The target was a DUF2218 domain-containing protein from Moraxella, or possibly one domain of it: MPKTTIQTNQAARIAKRLTNHFKHKVTVTKTDMGYFVNMAGADVTFTPTDNELHIEYVRNESTDSPERPYDEERLRFVITDHLDRMAGETFEYHWSE

The starting binder was an antibody Fv: VH: QVQLQESGAEVMKPGASVKISCKATGYSITRSYMEWMKQRPGGGLEYIGEIHPGFFMAYYNEKFKGKATFTADTSSNTAYMQLSSLTSEDSAVYYCARFTVDSHYWGQGTTLTVSS VL: DIELTQSPATLSVTPGDSVSLSCRASQSVSDFLHWYQQKSHEPPRLLIKYATRLQSGIPSRFSGSGSGTDFTLSINSVETEDFGMYFCGQSEYEPHTFGGGTKLEIK

In silico complex, binder last:
């Protein structure tokens, strides 16, 4: 399961702002620990803690879009571009499996 | 570095449509939102909306729904805005812009004049 | 939509004066408030991003302060090239919105 973690004391606020932005385009579900976002071809989980925001995703072929073939590098970039924008700062991202 | 070059000034009749282009150099337009603004004479800026060509996400300010349509051609690295059913209220300078954490880049502006 | 109210509408000063321009938001925009300078027939130029962060290449006589609803752009010792229009803009909520501007002019 691909995952990355950013160090921030604003994790909950960033996650809320991000999901408010996404809810106009995709399904967003609030969970006990954070947010679950159904993107085309992948399900993404955002889990804020006091000092970290945890991001992980899993491939979901059942939600593939014929108009936009799944591209994992594009998905990763869209996630990180939105996170930077919603945080107002540029983070360094390391994805691990 | 990053530059946004808009198409040239337009003089149009009421009822026509116009398509303004914004060619990006120094980055791929698939990497961030392209935003569009309107500035009428006497000066206020209005946000028309934005498009993310890499994820096919667009947001339109309610005021401009049905008026403005965003598209992009990733092969030419160019974003487009079409304005339909033009009236004199559409006479303005139109900007494309790229807002990142590091900077805000603006096109040079496209002057649109709609007159009979 | 978030209304940004700038004051004063016009500010007449002599080069060397120090000035403050106000931008008030109708509800909190956190620190997602940006300041721009615009000269005649030019696009806006970013001065201050995220309320307080000086943009690269902008002289240090410019500074920004505030968060939430009340924001200030300060110019310490105005120079002749500083005359023009100043706008605030917010990016916390869509649609993004801009203030009506403050014209800084020579007395």

Residues are numbered sequentially along each chain, not by an antibody scheme. Binder residues carry VH or VL here, and those without a prefix belong to the target.

The site was mostly helical. One stretch presented R13, R17, H21 and K25, while another ran from F77 and V78 through D81, H82 and R85 to a loop at G88. VH met the area around V78 and R85, and VL reached R13, R17, H21 and G88. None of these antibodies was made or assayed, so every structure and binding effect below is a prediction.

Each mutant was compared with the parent sequence, meaning the best design up to that point.

The first mutant combined VH R31I, VH Y33G and VL Y50D, and was predicted to be very harmful. In the parent sequence, VH R31 had rested on F77, VL Y50 had covered G88, and VH Y33 had hydrogen-bonded to H21 and H82 while leaning on R85. The mutant could not be placed reliably on the target. Glycine in place of a central ring probably left a cavity, though the other edits may have shared the blame.

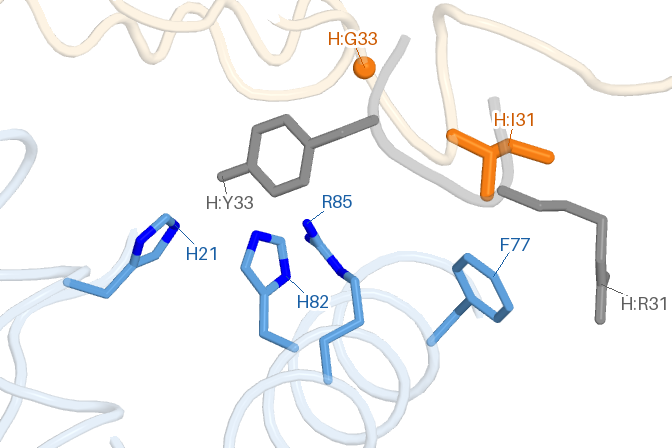
VH Y33G and VH R31I near target H21, F77, H82 and R85, with old side chains gray, new ones orange and target residues blue. These views use one predicted model apiece and draw its polar contacts as dashes; a bond that most other predictions lack is treated as absent in the text.

With VH Y33H, VH V101A and VL E94A, the modelled interaction got much weaker. All three side chains became smaller, putting at risk the bonds from VH Y33, the fit of VH V101 against D84, G88 and E89, and the hydrogen bond from VL E94 to H21. No trustworthy structure emerged to show which loss mattered.

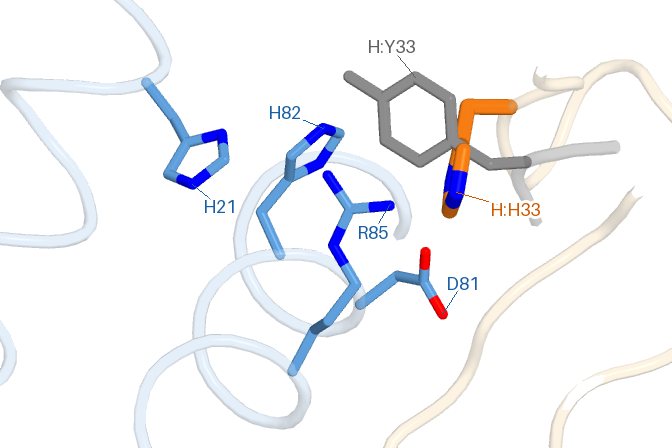
VH Y33H with target H21, D81, H82 and R85.

The pair VL S30G and VL Y50E was inferior by the score. VL S30 had hydrogen-bonded to R13, which glycine only grazed, and the glutamate hardly reached G88, where the tyrosine had lain. A glycine such as G88 exposes flat backbone, which plausibly suits a ring better than a flexible acid. New contacts elsewhere with R13, R17 and H21 did not compensate.

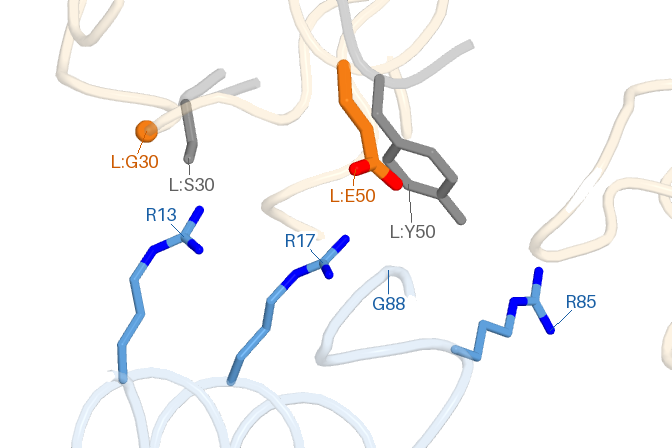
VL Y50E and VL S30G with target R13, R17, R85 and G88.

Together, VH Y33F, VH H52Y and VL S30D were predicted to stabilize the complex. VH F33 gave up the tyrosine's hydrogen bonds but stayed against H82 and R85 and reached K25. VH Y52 traded a hydrogen bond to D81 for contact with the nonpolar V78. VL D30 replaced a hydrogen bond to R13 with salt bridges to both R13 and R17, a natural match for neighboring arginines. The credit could not be divided, and all three edits entered the parent sequence.

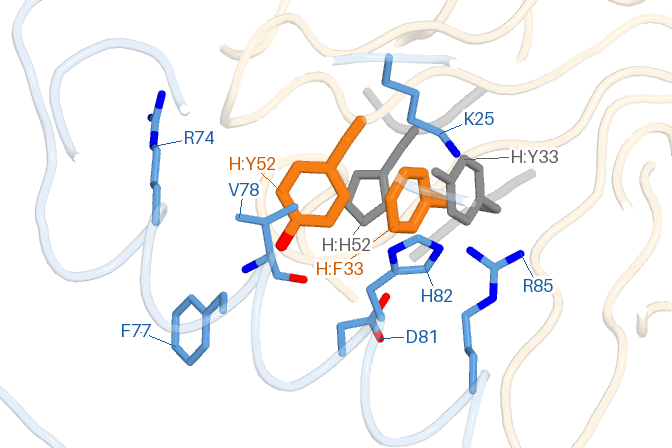
VH Y33F and VH H52Y with target K25, F77, V78, D81, H82 and R85.

VH Y52P with VH Y59F was predicted to destabilize the complex severely. The tyrosines had lain against V78 and against H24 and K25, respectively, and the mutant had no dependable binding mode. Proline removes the aromatic ring and constrains the backbone, so it was a likelier culprit than the missing hydroxyl at VH 59.

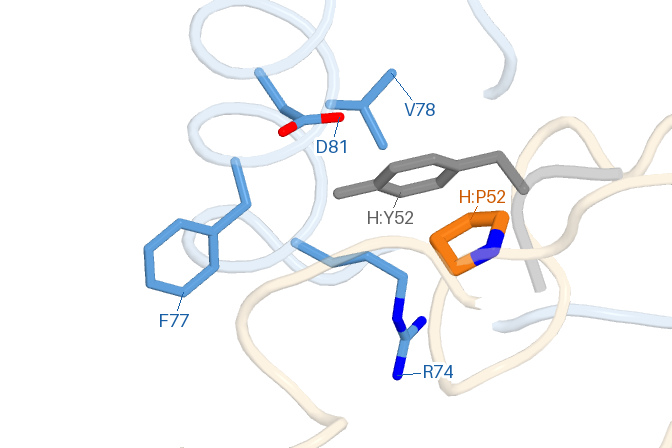
VH Y52P with target R74, F77, V78 and D81.

A mutant carrying VH E50L and VH Y59S was far inferior by the score. VH E50 had formed salt bridges with K25 and R85, which leucine cannot do, and serine offered little to replace the ring beside H24 and K25. Both edits thus withdrew partners from K25, although the mutant's placement was too uncertain to confirm that explanation.

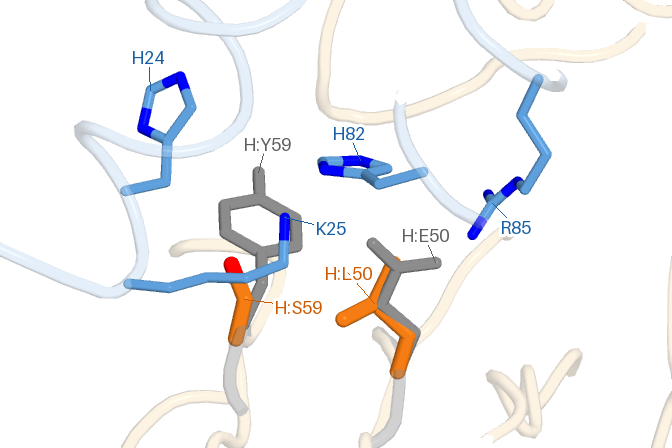
VH E50L and VH Y59S, overlaid on the earlier design's pose, with target H24, K25, H82 and R85.

VL S91N and VL Y93F were predicted to be harmless, with no clear gain. Both original residues had only brushed H21. VL N91 made a backbone hydrogen bond to it, while VL F93 remained at the margin. The added bond was apparently worth little, and the parent sequence stayed as it was.

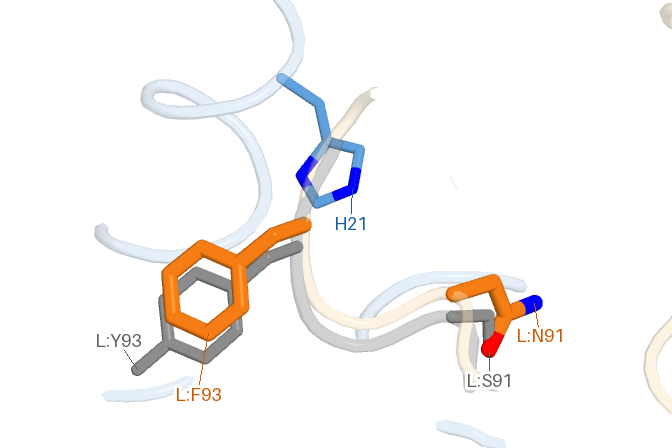
VL S91N and VL Y93F with target H21.

When VH F56W accompanied VL Y93F, the modelled interaction got stronger. The tryptophan lay against R68, as the phenylalanine had, and VL F93 had no lasting contact with the target. A broad indole is a good surface for an arginine, so VH W56 was the more plausible contributor, especially as VL Y93F had just appeared in a neutral mutant. Neither was tried alone, and both were carried forward.

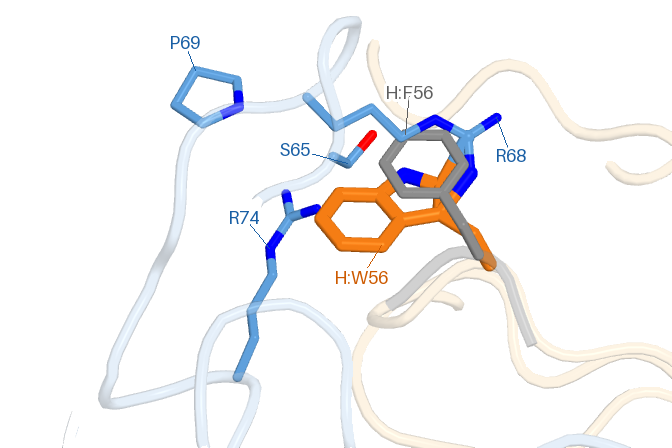
VH F56W with target S65, R68, P69 and R74.

Combining VH R31Y with VH V101I was predicted to be harmful. The tyrosine kept the contact with F77 and added R74. The isoleucine, however, touched only G88, whereas valine had also met D84 and E89, and VH Y52 lost its contact with D81. The larger side chain may have fitted the loop poorly, or removing an arginine near D81 may have been costly.

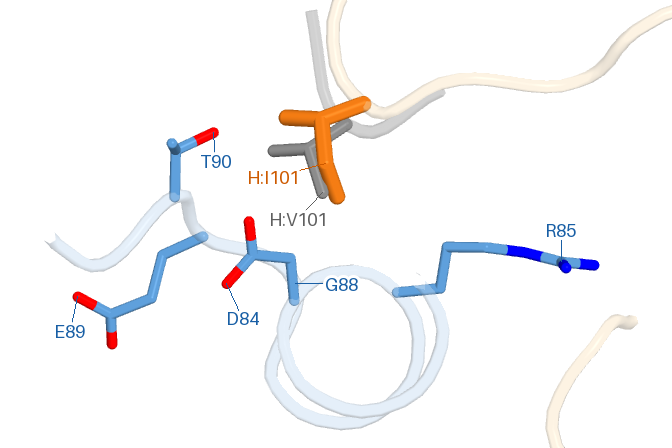
VH V101I with target D84, R85, G88, E89 and T90.

VH F33H and VL E92W gave a mutant that was inferior by the score. The histidine hydrogen-bonded to R85 but no longer lay against D81 and H82. The tryptophan contacted R13 and R17 and made a backbone hydrogen bond to R17, at the cost of the glutamate's salt bridge. The bridges from VH E35 to R85 and VL D30 to R17 also disappeared. The new hydrogen bonds seemed poor payment for the lost charge pairing.

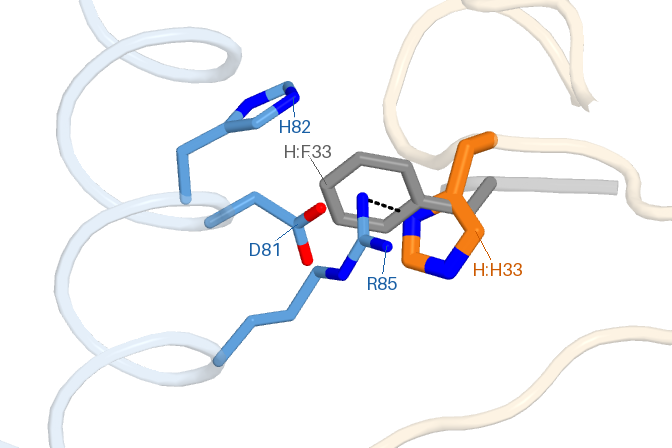
VH F33H with target D81, H82 and R85.

The modelled interaction also got weaker with VH F33M and VL Y50W. Methionine kept only H82 of the phenylalanine's partners, while tryptophan covered G88 much as tyrosine had. R85 lost its salt bridges to both VH E35 and VH E50, suggesting that the ring at VH 33 helped hold this arginine where the acids could reach it.

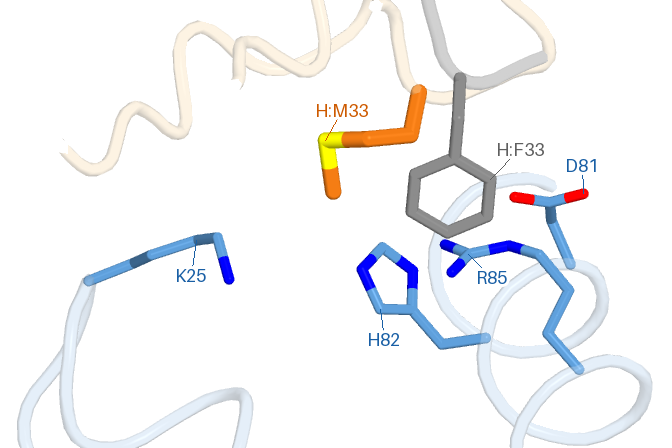
VH F33M with target K25, D81, H82 and R85.

VH P53V plus VL E94L was predicted to be helpful. The leucine surrendered a hydrogen bond to H21 but lay against both H21 and H24, whose ring faces can accept a nonpolar partner. The valine only skimmed R74, where proline had made no stable contact. Elsewhere, VH R31 gained a salt bridge to D81 and VH M57 reached V26, perhaps because replacing proline let the VH loop settle differently. Both edits joined the parent sequence.

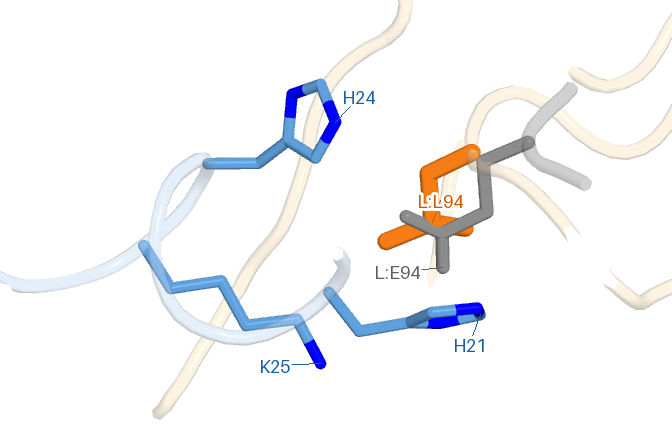
VL E94L with target H21, H24 and K25.

VH F33E and VH F55M were predicted to destabilize the complex. The glutamate formed salt bridges with K25 and R85 and a hydrogen bond with H82, but it also put a negative charge beside D81. The existing bridges from VH R31 to D81 and VH E35 to R85 were lost. Meanwhile, methionine kept M39, R74 and V78 but missed A40 and L75. Charge repulsion and a less well filled hydrophobic patch could each have contributed.

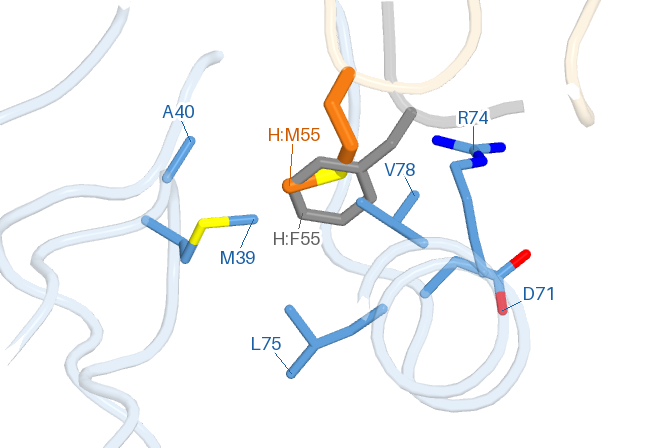
VH F55M with target M39, A40, D71, R74, L75 and V78.

With VH F55N, VL T52S and VL F93D, the predicted effect was strongly harmful. VH F55 had nestled among M39, A40, R74, L75 and V78, whereas asparagine held on to none of them. The antibody shifted, and VH R31 let go of F77 and D81. VL 52 made no persistent contact before or after, and VL 93 merely went from grazing H21 to grazing K30. That left a small polar residue in a greasy patch as the likeliest cause.

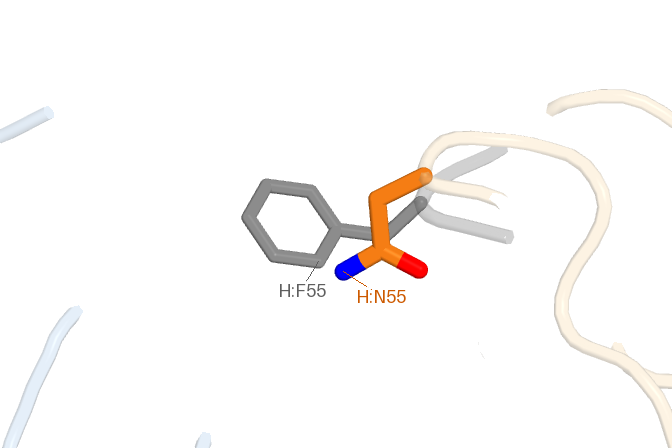
VH F55N, with the earlier binder overlaid on the mutant's pose and no target residue drawn.

The mutant with VH E35D and VH Y52H was about level by the score. Aspartate preserved the salt bridge to R85. Histidine, like tyrosine, lay against F77, V78 and D81 and hydrogen-bonded to D81, though it lacked the bond to the backbone of F77. These conservative edits apparently kept the chemistry that mattered, but they were not carried forward.

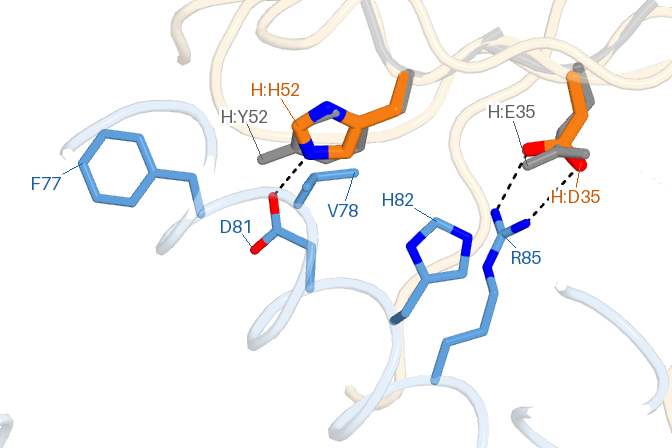
VH Y52H and VH E35D with target F77, V78, D81, H82 and R85.

VH E50S with VH F99G made the modelled interaction far weaker. Serine lost the salt bridges to K25 and R85, and glycine scarcely touched R85, to which VH F99 had made a backbone hydrogen bond. The antibody moved, bringing VH F33 and VH F55 onto F77 and pulling VH R31 away. As with the earlier leucine, removing the acid at VH 50 accompanied a large loss, though never as a lone edit.

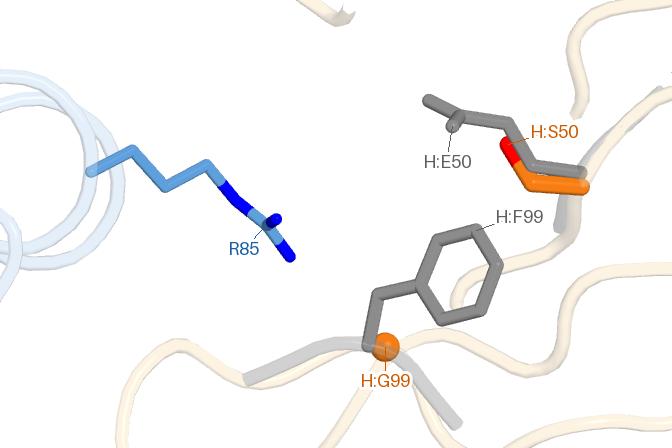
VH E50S and VH F99G with target R85, the earlier binder overlaid on the mutant's pose.

The best design overall carried VH Y33F, VH H52Y, VH P53V, VH F56W, VL S30D, VL Y93F and VL E94L. It was far superior to the start by the score, and its interface was modelled with confidence.

Its sequence was: VH: QVQLQESGAEVMKPGASVKISCKATGYSITRSFMEWMKQRPGGGLEYIGEIYVGFWMAYYNEKFKGKATFTADTSSNTAYMQLSSLTSEDSAVYYCARFTVDSHYWGQGTTLTVSS VL: DIELTQSPATLSVTPGDSVSLSCRASQSVDDFLHWYQQKSHEPPRLLIKYATRLQSGIPSRFSGSGSGTDFTLSINSVETEDFGMYFCGQSEFLPHTFGGGTKLEIK

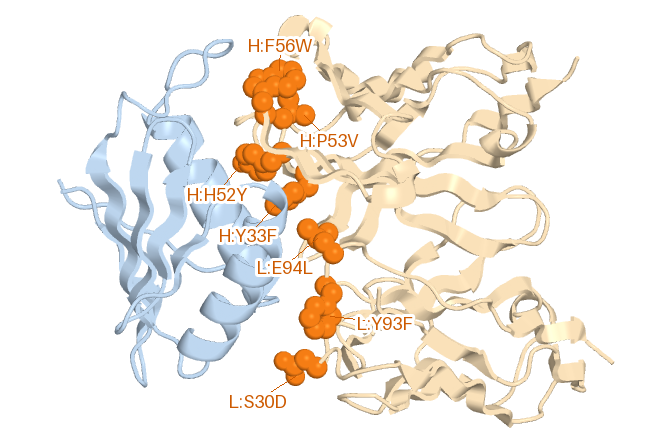
The whole final complex, with the target pale blue, the binder pale orange and side chains that differ from the start as orange spheres.

The predictions favored acids facing the target's basic residues: VH E50 at K25 and R85, glutamate or aspartate at VH 35 for R85, and VL D30 and VL E92 at R13 and R17. They favored phenylalanine at VH 33, against D81, H82 and R85, and at VH 55, in the patch around M39, L75 and V78. Supporting these were tyrosine or histidine at VH 52, tryptophan at VH 56 beside R68, tyrosine at VH 59 beside H24 and K25, and leucine at VL 94 against H21 and H24. VH R31 paired with D81, while VH V101 and VL Y50 covered the G88 loop.

Since edits always came in groups, the warnings are inferences too. The predictions disfavored neutralizing VH 50, placing glycine, histidine, methionine or glutamate at VH 33, giving up the ring at VH 55, putting proline at VH 52, and turning VL 50 into an acid. Above all, they favored an aromatic core with charge pairs around it, and extra hydrogen bonds did not make up for disturbing that arrangement.